The target is an adhesin from Neisseria.

Target sequence: MIAACATHIPASGFYADESYAKRSEGYDWVGIDIAQIDREHYRVTVNSRSDTNRPTCSGNFTARVVGRDTLQVDSEQGPFQLVFGKDSLTIDSEEDDRILYYFCRGGASLIGEYHKFR

Starting nanobody, numbered sequentially along the chain rather than by an antibody scheme: QVQLVESGGRLVQTGGSLRLSCAASGDLSSVSRYGWFRQAPGKEREFVAAINLIKGKTYYADSVAGRFTISRDNAKNTVALQMNSLKPEDTAIYYCAARLRGLAGPSAYYWGQGTQVTVSS

This is the structural model for those sequences.
Amino acid sequence: MIAACATHIPASGFYADESYAKRSEGYDWVGIDIAQIDREHYRVTVNSRSDTNRPTCSGNFTARVVGRDTLQVDSEQGPFQLVFGKDSLTIDSEEDDRILYYFCRGGASLIGEYHKFR
Amino acid sequence: QVQLVESGGRLVQTGGSLRLSCAASGDLSSVSRYGWFRQAPGKEREFVAAINLIKGKTYYADSVAGRFTISRDNAKNTVALQMNSLKPEDTAIYYCAARLRGLAGPSAYYWGQGTQVTVSS
């Protein structure tokens, strides 16, 4: 019996933008690490290329399971969501795109689809 | 491939108004958002305003909310930024950007060359 597939969210994983595969060529990239804390909570860590001393995006959040494939982060700037697919996650905010620019520099944002690497 | 060309930047007085325009061309079928960003001397490029074509909504940085308005003319594939009540702090190179649907990270953007806005006291 599958436990209702109550979540399709892996217990851990690393997801990154398409430039991550080219990181050895010097491309800038953003990656999202997830690690389950308990049944309903995850640690979500935003990483970027670290060799520049000032990462493009950064963040460390506690997220709540709010659906079978969805985590929600209640940041100080407002809520945003991570929606999981088979080998991807998509970051978006139902209320306000602006929130997703706050955690990034240079006009970058957390918005978009990240692909699983681990 | 998306090309973006900004125009309209110039010198204006504090309290004045200015309208920037951005002409978009190329394959626009995957563009999900247009935006304006700015970079002041010695500072990093920062978000100013965006229009989300999927949700039909506009968004503004706190520093410009109530003073700037982003709009789009679908017929001409142009994006405009109306800037009112300008302050010296608004002095910057303003960049138009297009963000593609489905991508994440810095590579999801196409950028224009920038247009200089200078606000004098």

All structures and effects on binding described here are computed predictions, not measurements.

## Variant 1: Ala104Tyr + Gly105Val

Both substitutions fall in the binder's CDR3, where Ala104 packs against the target's Gly112, Glu113 and Tyr114, and Gly105 grazes Asp17, Val30 and Ile111. Relative to the running best, here the starting design, the pair makes the predicted interaction much weaker. The complex can no longer be modelled with confidence. This stretch may have little room for bulk, though the two effects cannot be separated.

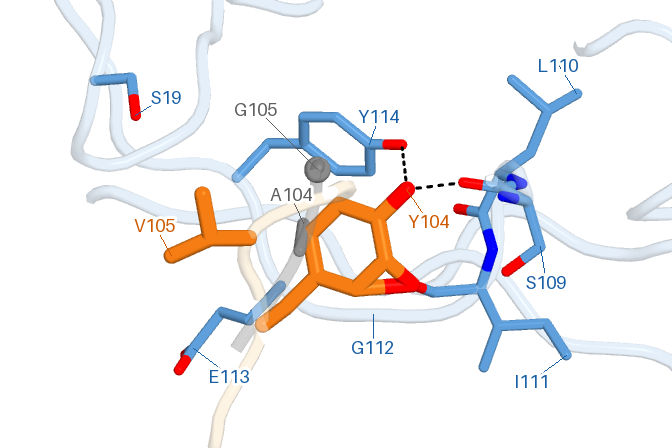
Ala104Tyr + Gly105Val near target Ile111 to Tyr114, with old side chains in gray, new ones in orange and target residues in blue. Each close-up shows one of several predicted models, with close polar atoms joined by dashes; the text counts only contacts that most of the models share.

## Variant 2: Lys57Thr

Lys57, in the binder's CDR2, makes only glancing contact with target Glu94 and Glu95. Predicted binding moves downward with this substitution. Thr57 has no lasting contact with the target, and new contacts at binder Gly102 and Trp111 do not compensate. The lysine probably supplies a useful positive charge near an acidic patch, even without a fixed salt bridge.

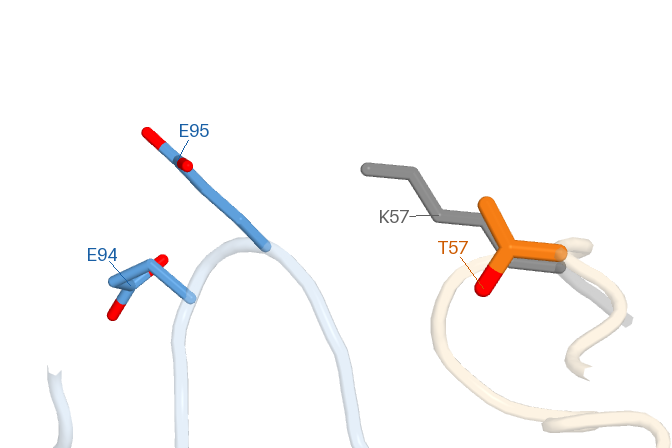
Lys57Thr with target Glu94 and Glu95.

## Variant 3: Ser107Ala

The binder's CDR3 residue Ser107 brushes target Glu18 and Ser19, both in a helix. The calculations indicate that alanine here favors complex formation, and this variant becomes the running best. Ala107 makes no consistent target contact, while the backbone of binder Tyr60 gains a hydrogen bond to target Arg98. The local contacts do not explain the gain.

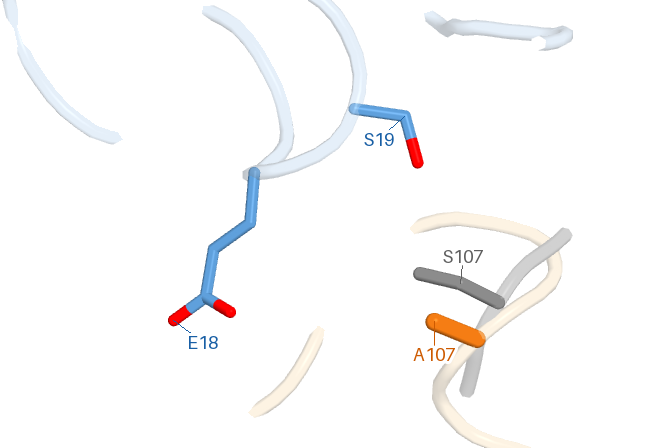
Ser107Ala with target Glu18 and Ser19.

## Variant 4: Gly105Asp

In the running best, binder Gly105 lies lightly against target Asp17 and Ile111. Aspartate makes the predicted interaction much weaker. Asp105 packs against target Glu18 and hydrogen-bonds to Ser19, and binder Gly102 and Leu103 also gain contacts. However, binder Ala104 loses its packing on target Glu113, and binder Tyr59 its packing on Arg98. A side chain at 105 probably displaces the loop, and a carboxylate near the target's Asp17 and Glu18 may add repulsion.

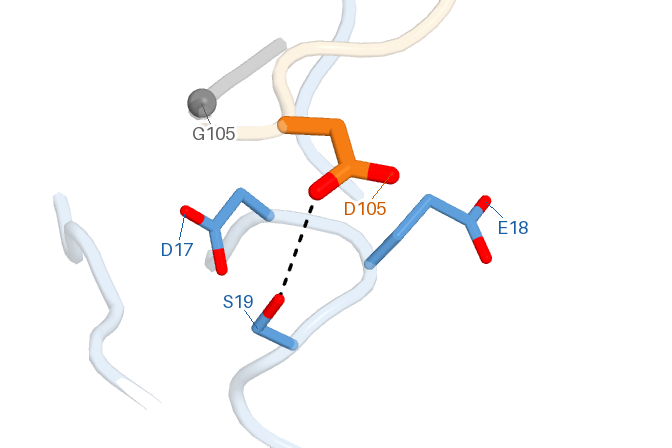
Gly105Asp with target Asp17, Glu18 and Ser19.

## Variant 5: Asn52Ser

Asn52, in the binder's CDR2, hydrogen-bonds to target Asp97. With serine in its place, the direction of predicted binding is sharply downward. No reliable binding arrangement emerges. Serine can also donate a hydrogen bond, but it is shorter and may not reach Asp97 as the asparagine amide does.

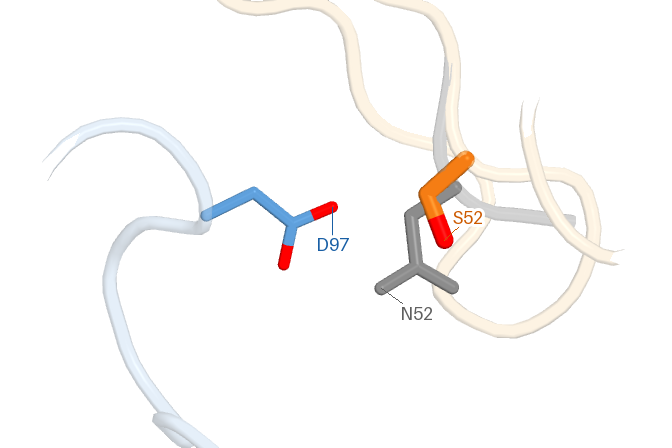
Asn52Ser with target Asp97.

## Variant 6: Tyr109Leu

The binder's Tyr109, late in CDR3, hydrogen-bonds to the target's Ser109. In the calculations, leucine favors complex formation, and it joins Ala107 in the running best. Leu109 only skims target Gly107 and Ala108. Binder Arg99 now hydrogen-bonds to target Ser109, and binder Trp111 packs against target Gly107. Removing the ring may let neighboring residues settle against this target loop.

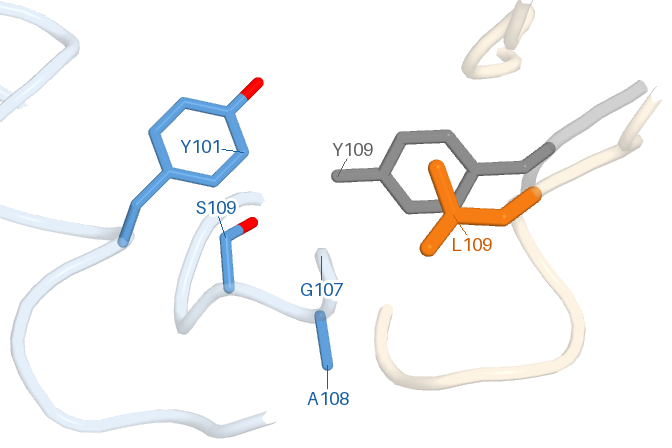
Tyr109Leu with target Gly107, Ala108 and Ser109.

## Variant 7: Tyr59Arg + Arg99Phe

In the binder's CDR2, Tyr59 packs along target Asp96, Asp97 and Arg98. In CDR3, Arg99 hydrogen-bonds to target Ser109 and the backbone of Ile111, and packs against Ile111. Compared with the running best, the predicted interaction is far weaker.

Arg59 forms a salt bridge with target Asp96, hydrogen-bonds to the Glu95 backbone and still packs on Arg98. Phe99 rests on target Tyr101 but cannot make the arginine's side-chain hydrogen bonds. Losing those bonds, the tyrosine ring or both could account for the drop.

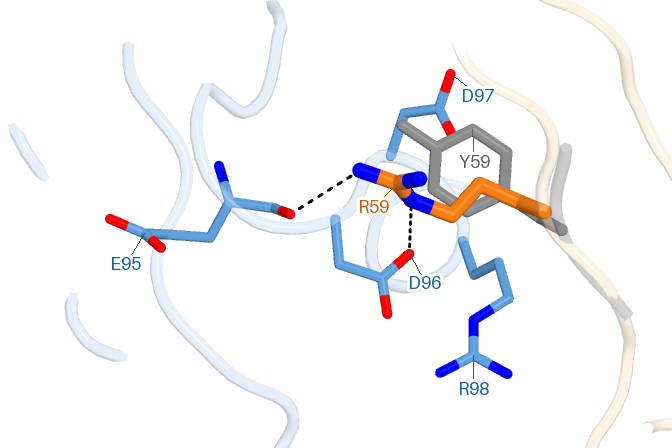
Tyr59Arg with target Glu95, Asp96, Asp97 and Arg98.

## Variant 8: Tyr59Trp + Gly105Tyr

Binder Tyr59 covers target Asp96 to Arg98, while binder Gly105 just reaches Asp17, Val30 and Ile111. Together, the substitutions send predicted binding steeply downward. Trp59 packs on target Glu95 to Asp97 and leaves Arg98, and Tyr105 reaches Thr56 and Ala108. Both larger residues find new partners, which suggests that they do not fit the original sites. Neither can be singled out as the cause.

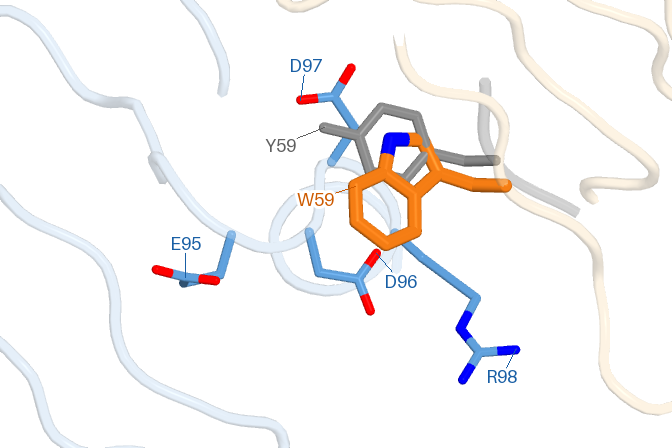
Tyr59Trp with target Glu95 to Arg98.

## Variant 9: Gly105Glu + Leu109Phe

Both CDR3 residues touch the target only lightly, Gly105 at Asp17, Val30 and Ile111, and Leu109 at Gly107 and Ala108. The calculations indicate that the pair strongly disfavors complex formation. The binder has no dependable modelled position on the target. The loss of glycine is a plausible cause, given the result with aspartate alone, but the ring at binder position 109 may contribute.

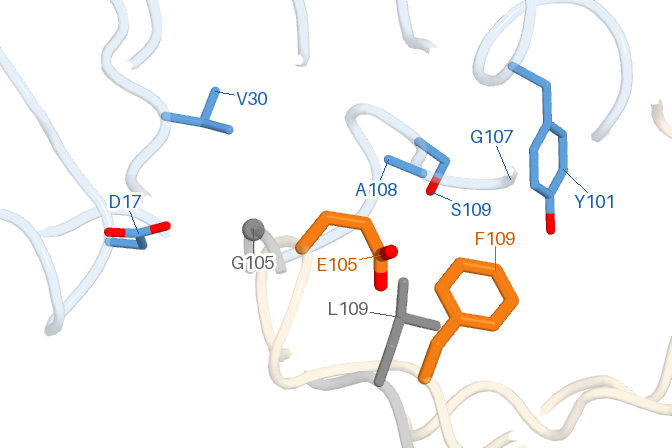
Gly105Glu + Leu109Phe with target Asp17, Val30, Gly107 and Ala108.

## Variant 10: Leu28Thr + Leu103Arg

The binder's Leu28, in CDR1, has no regular contact with the target. Leu103, in CDR3, grazes target Glu18 and Ile111 to Glu113. Relative to the running best, the pair makes the predicted interaction stronger, and both substitutions are carried forward. Thr28 also lacks a lasting contact, whereas Arg103 forms a salt bridge with target Glu18. That charge pairing is the likelier source of the gain, although neither substitution is tested alone.

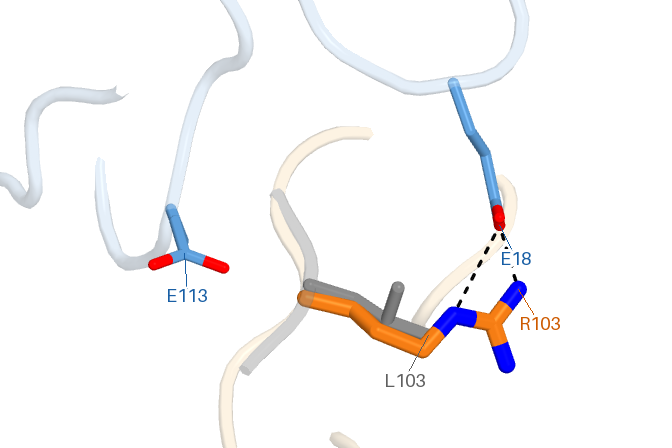
Leu103Arg with target Glu18 and Glu113.

## Variant 11: Arg103Lys

Binder Arg103 holds the salt bridge to target Glu18. With lysine, predicted binding shows no clear movement either way, so arginine stays. Lys103 keeps the salt bridge and adds a backbone-to-backbone hydrogen bond with target Glu113. A long, positively charged side chain seems to matter more here than the shape of its tip.

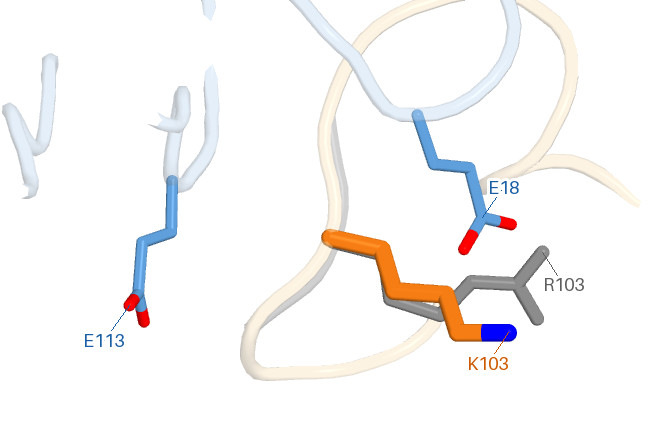
Arg103Lys with target Glu18 and Glu113.

## Variant 12: Ala107Phe

In the current running best, binder Ala107 packs against target Glu18. Phenylalanine is calculated to strongly disfavor complex formation. Phe107 lies against a different patch, made up of target Asp17, Asp28, Trp29, Val30, Thr56 and Ala108. Its binder neighbor Pro106 gains packing on target Val30 and a backbone hydrogen bond with Ser109. The ring probably forces CDR3 to rearrange, so the added contacts come at the cost of overall fit.

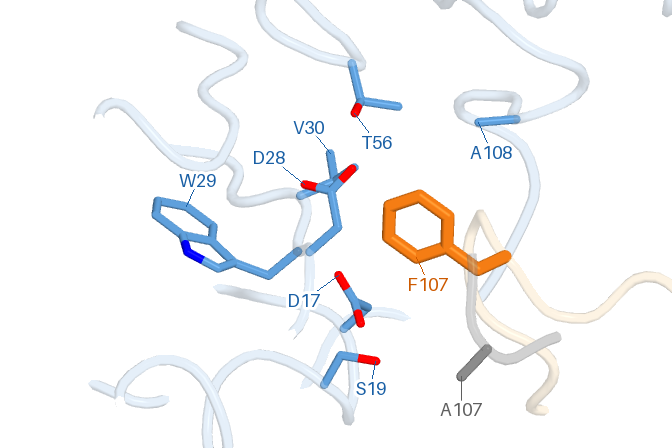
Ala107Phe with target Asp17, Asp28, Trp29, Val30, Thr56 and Ala108.

## Variant 13: Gly105Asp

This substitution returns in a binder that now carries Thr28, Arg103 and Leu109, with Gly105 still grazing target Asp17 and Ile111. It makes the predicted interaction much weaker than that of the running best. This time the modelling yields no trustworthy complex. The same outcome in two backgrounds suggests a local cause, such as tight space or a backbone shape that needs glycine.

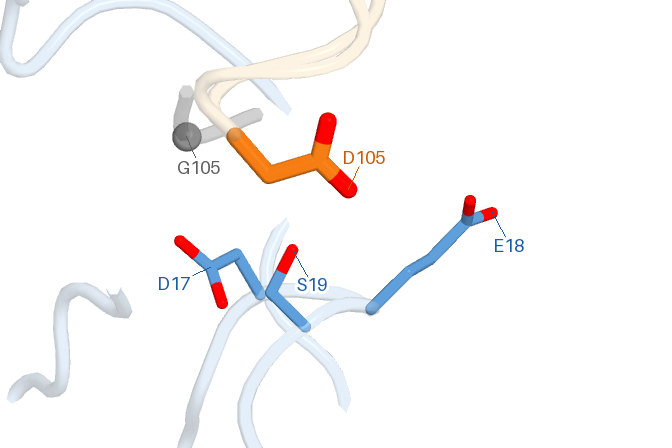
Gly105Asp with target Asp17, Glu18 and Ser19.

## Variant 14: Gly105Lys + Leu109Asn

Binder Gly105 has faint contacts with target Asp17 and Ile111, as does binder Leu109 with target Gly107 and Ala108. Predicted binding goes sharply downward with the pair.

Lys105 packs against target Glu18, and Asn109 hydrogen-bonds to the backbone of target Gly107. CDR3 appears to shift: Ala104 loses target Glu113, Ala107 loses Glu18, and Pro106 trades Asp28 for Asp17, Ser109 and Tyr114. Asn109 may share responsibility, but the poor result with a positive residue at 105 hints that charge is not the whole problem there.

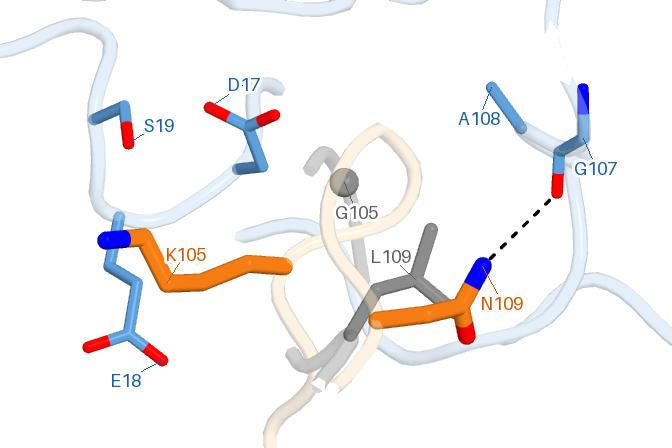
Gly105Lys + Leu109Asn with target Asp17, Glu18, Gly107 and Ala108.

## Variant 15: Leu109Tyr

This substitution restores the starting residue at a binder position where leucine skims target Gly107 and Ala108. The calculations indicate that it disfavors complex formation. Tyr109 regains its hydrogen bond to target Ser109, and binder Glu44 gains packing on target Arg105. The result agrees with variant 6 in preferring leucine, though the contacts themselves do not show why.

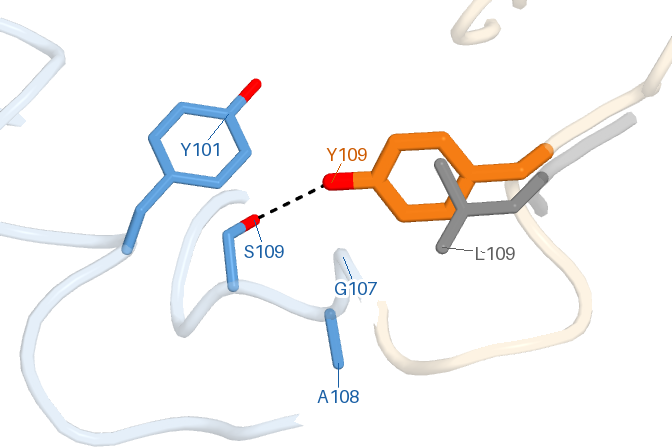
Leu109Tyr with target Tyr101, Gly107, Ala108 and Ser109.

## Variant 16: Tyr59Leu

Binder Tyr59 spans target Asp96, Asp97 and Arg98, where a loop runs into a helix. Relative to the running best, leucine makes the predicted interaction far weaker. Leu59 keeps Asp97 and Arg98 but loses Asp96, and a new hydrogen bond from binder Lys57 to the target's Glu95 backbone does not offset the change. Tyrosine's flat ring seems to suit this surface, since leucine, arginine and tryptophan each fail to pack on all three residues.

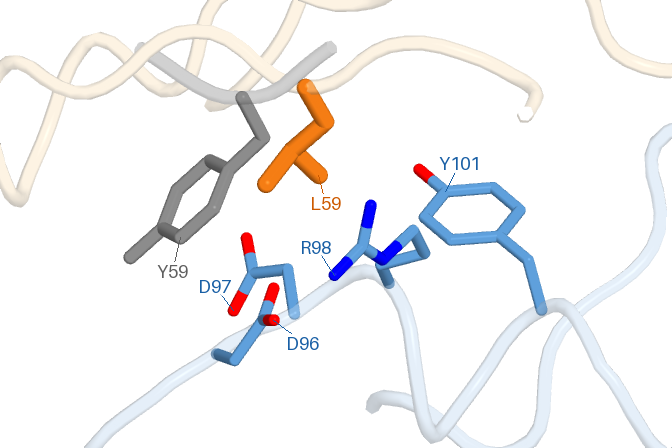
Tyr59Leu with target Asp96, Asp97, Arg98 and Tyr101.

## Variant 17: Pro106Ile

Pro106, in the binder's CDR3, packs against target Asp28. Isoleucine moves predicted binding neither clearly upward nor downward, and proline is retained. Ile106 keeps the Asp28 contact and adds packing on target Thr56. Proline's rigid ring therefore seems dispensable, and this position appears to have more room than its neighbors.

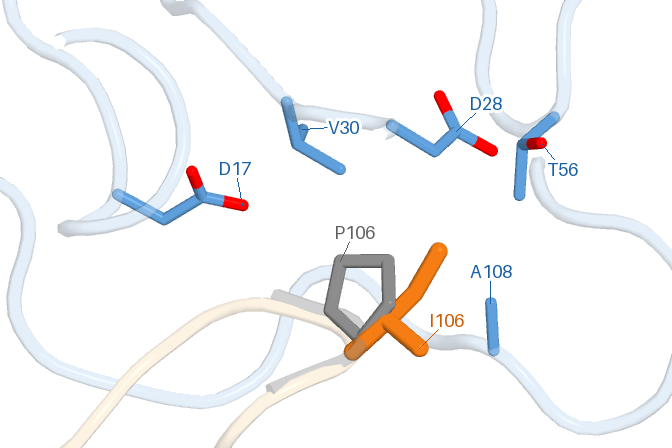
Pro106Ile with target Asp28 and Thr56.

## The final design

The best design overall is variant 10, which carries Leu28Thr + Leu103Arg + Ser107Ala + Tyr109Leu. It is predicted to bind far better than the starting nanobody, and its interface is modelled with confidence.

Final sequence: QVQLVESGGRLVQTGGSLRLSCAASGDTSSVSRYGWFRQAPGKEREFVAAINLIKGKTYYADSVAGRFTISRDNAKNTVALQMNSLKPEDTAIYYCAARLRGRAGPAALYWGQGTQVTVSS

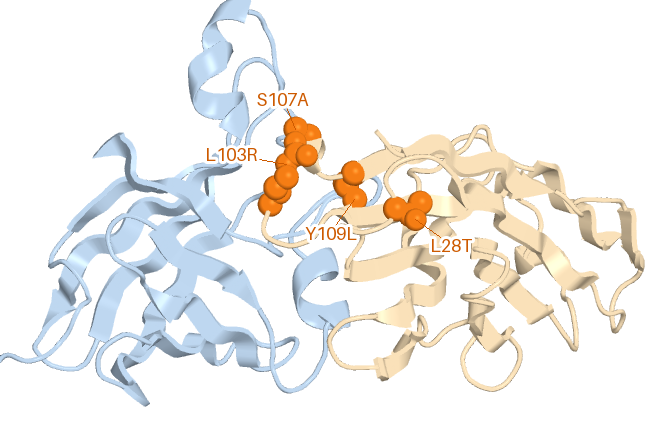
The whole final complex, with the target in pale blue, the binder in pale orange and the side chains that differ from the start as orange spheres.

## What this target wants from a binder

The predictions favor positive and hydrogen-bonding side chains facing the target's acidic stretch from Asp92 to Asp97. Binder Arg33 and Lys55 both form salt bridges with Asp92 and Asp97, though neither is varied here. The substitutions support keeping Asn52 for its hydrogen bond, Lys57 for its nearby charge and Tyr59 for its flat packing surface.

The binder's framework also contributes to the modelled interface, through residues that are likewise untested. Phe37 and Phe47 pack on target Tyr101, Glu44 pairs with Arg54 and Arg105, and Asp62 pairs with Arg98. Arg45 and Trp111 lie against target Gly106 and Gly107, respectively.

In CDR3, the predictions favor arginine or lysine at 103, opposite target Glu18, along with glycine at 105, alanine at 107 and leucine over tyrosine at 109. Position 106 accepts proline or isoleucine. Arg99 and Ala104, which hold the target segment from Ser109 to Tyr114, look worth keeping, although each is changed only as part of a pair.

The predictions argue against any of the tested side chains at binder position 105, a large ring at 107, shortening Asn52 or Lys57, and replacing Tyr59. Extra contacts alone are a poor guide on this target, since several variants add them while predicted binding falls.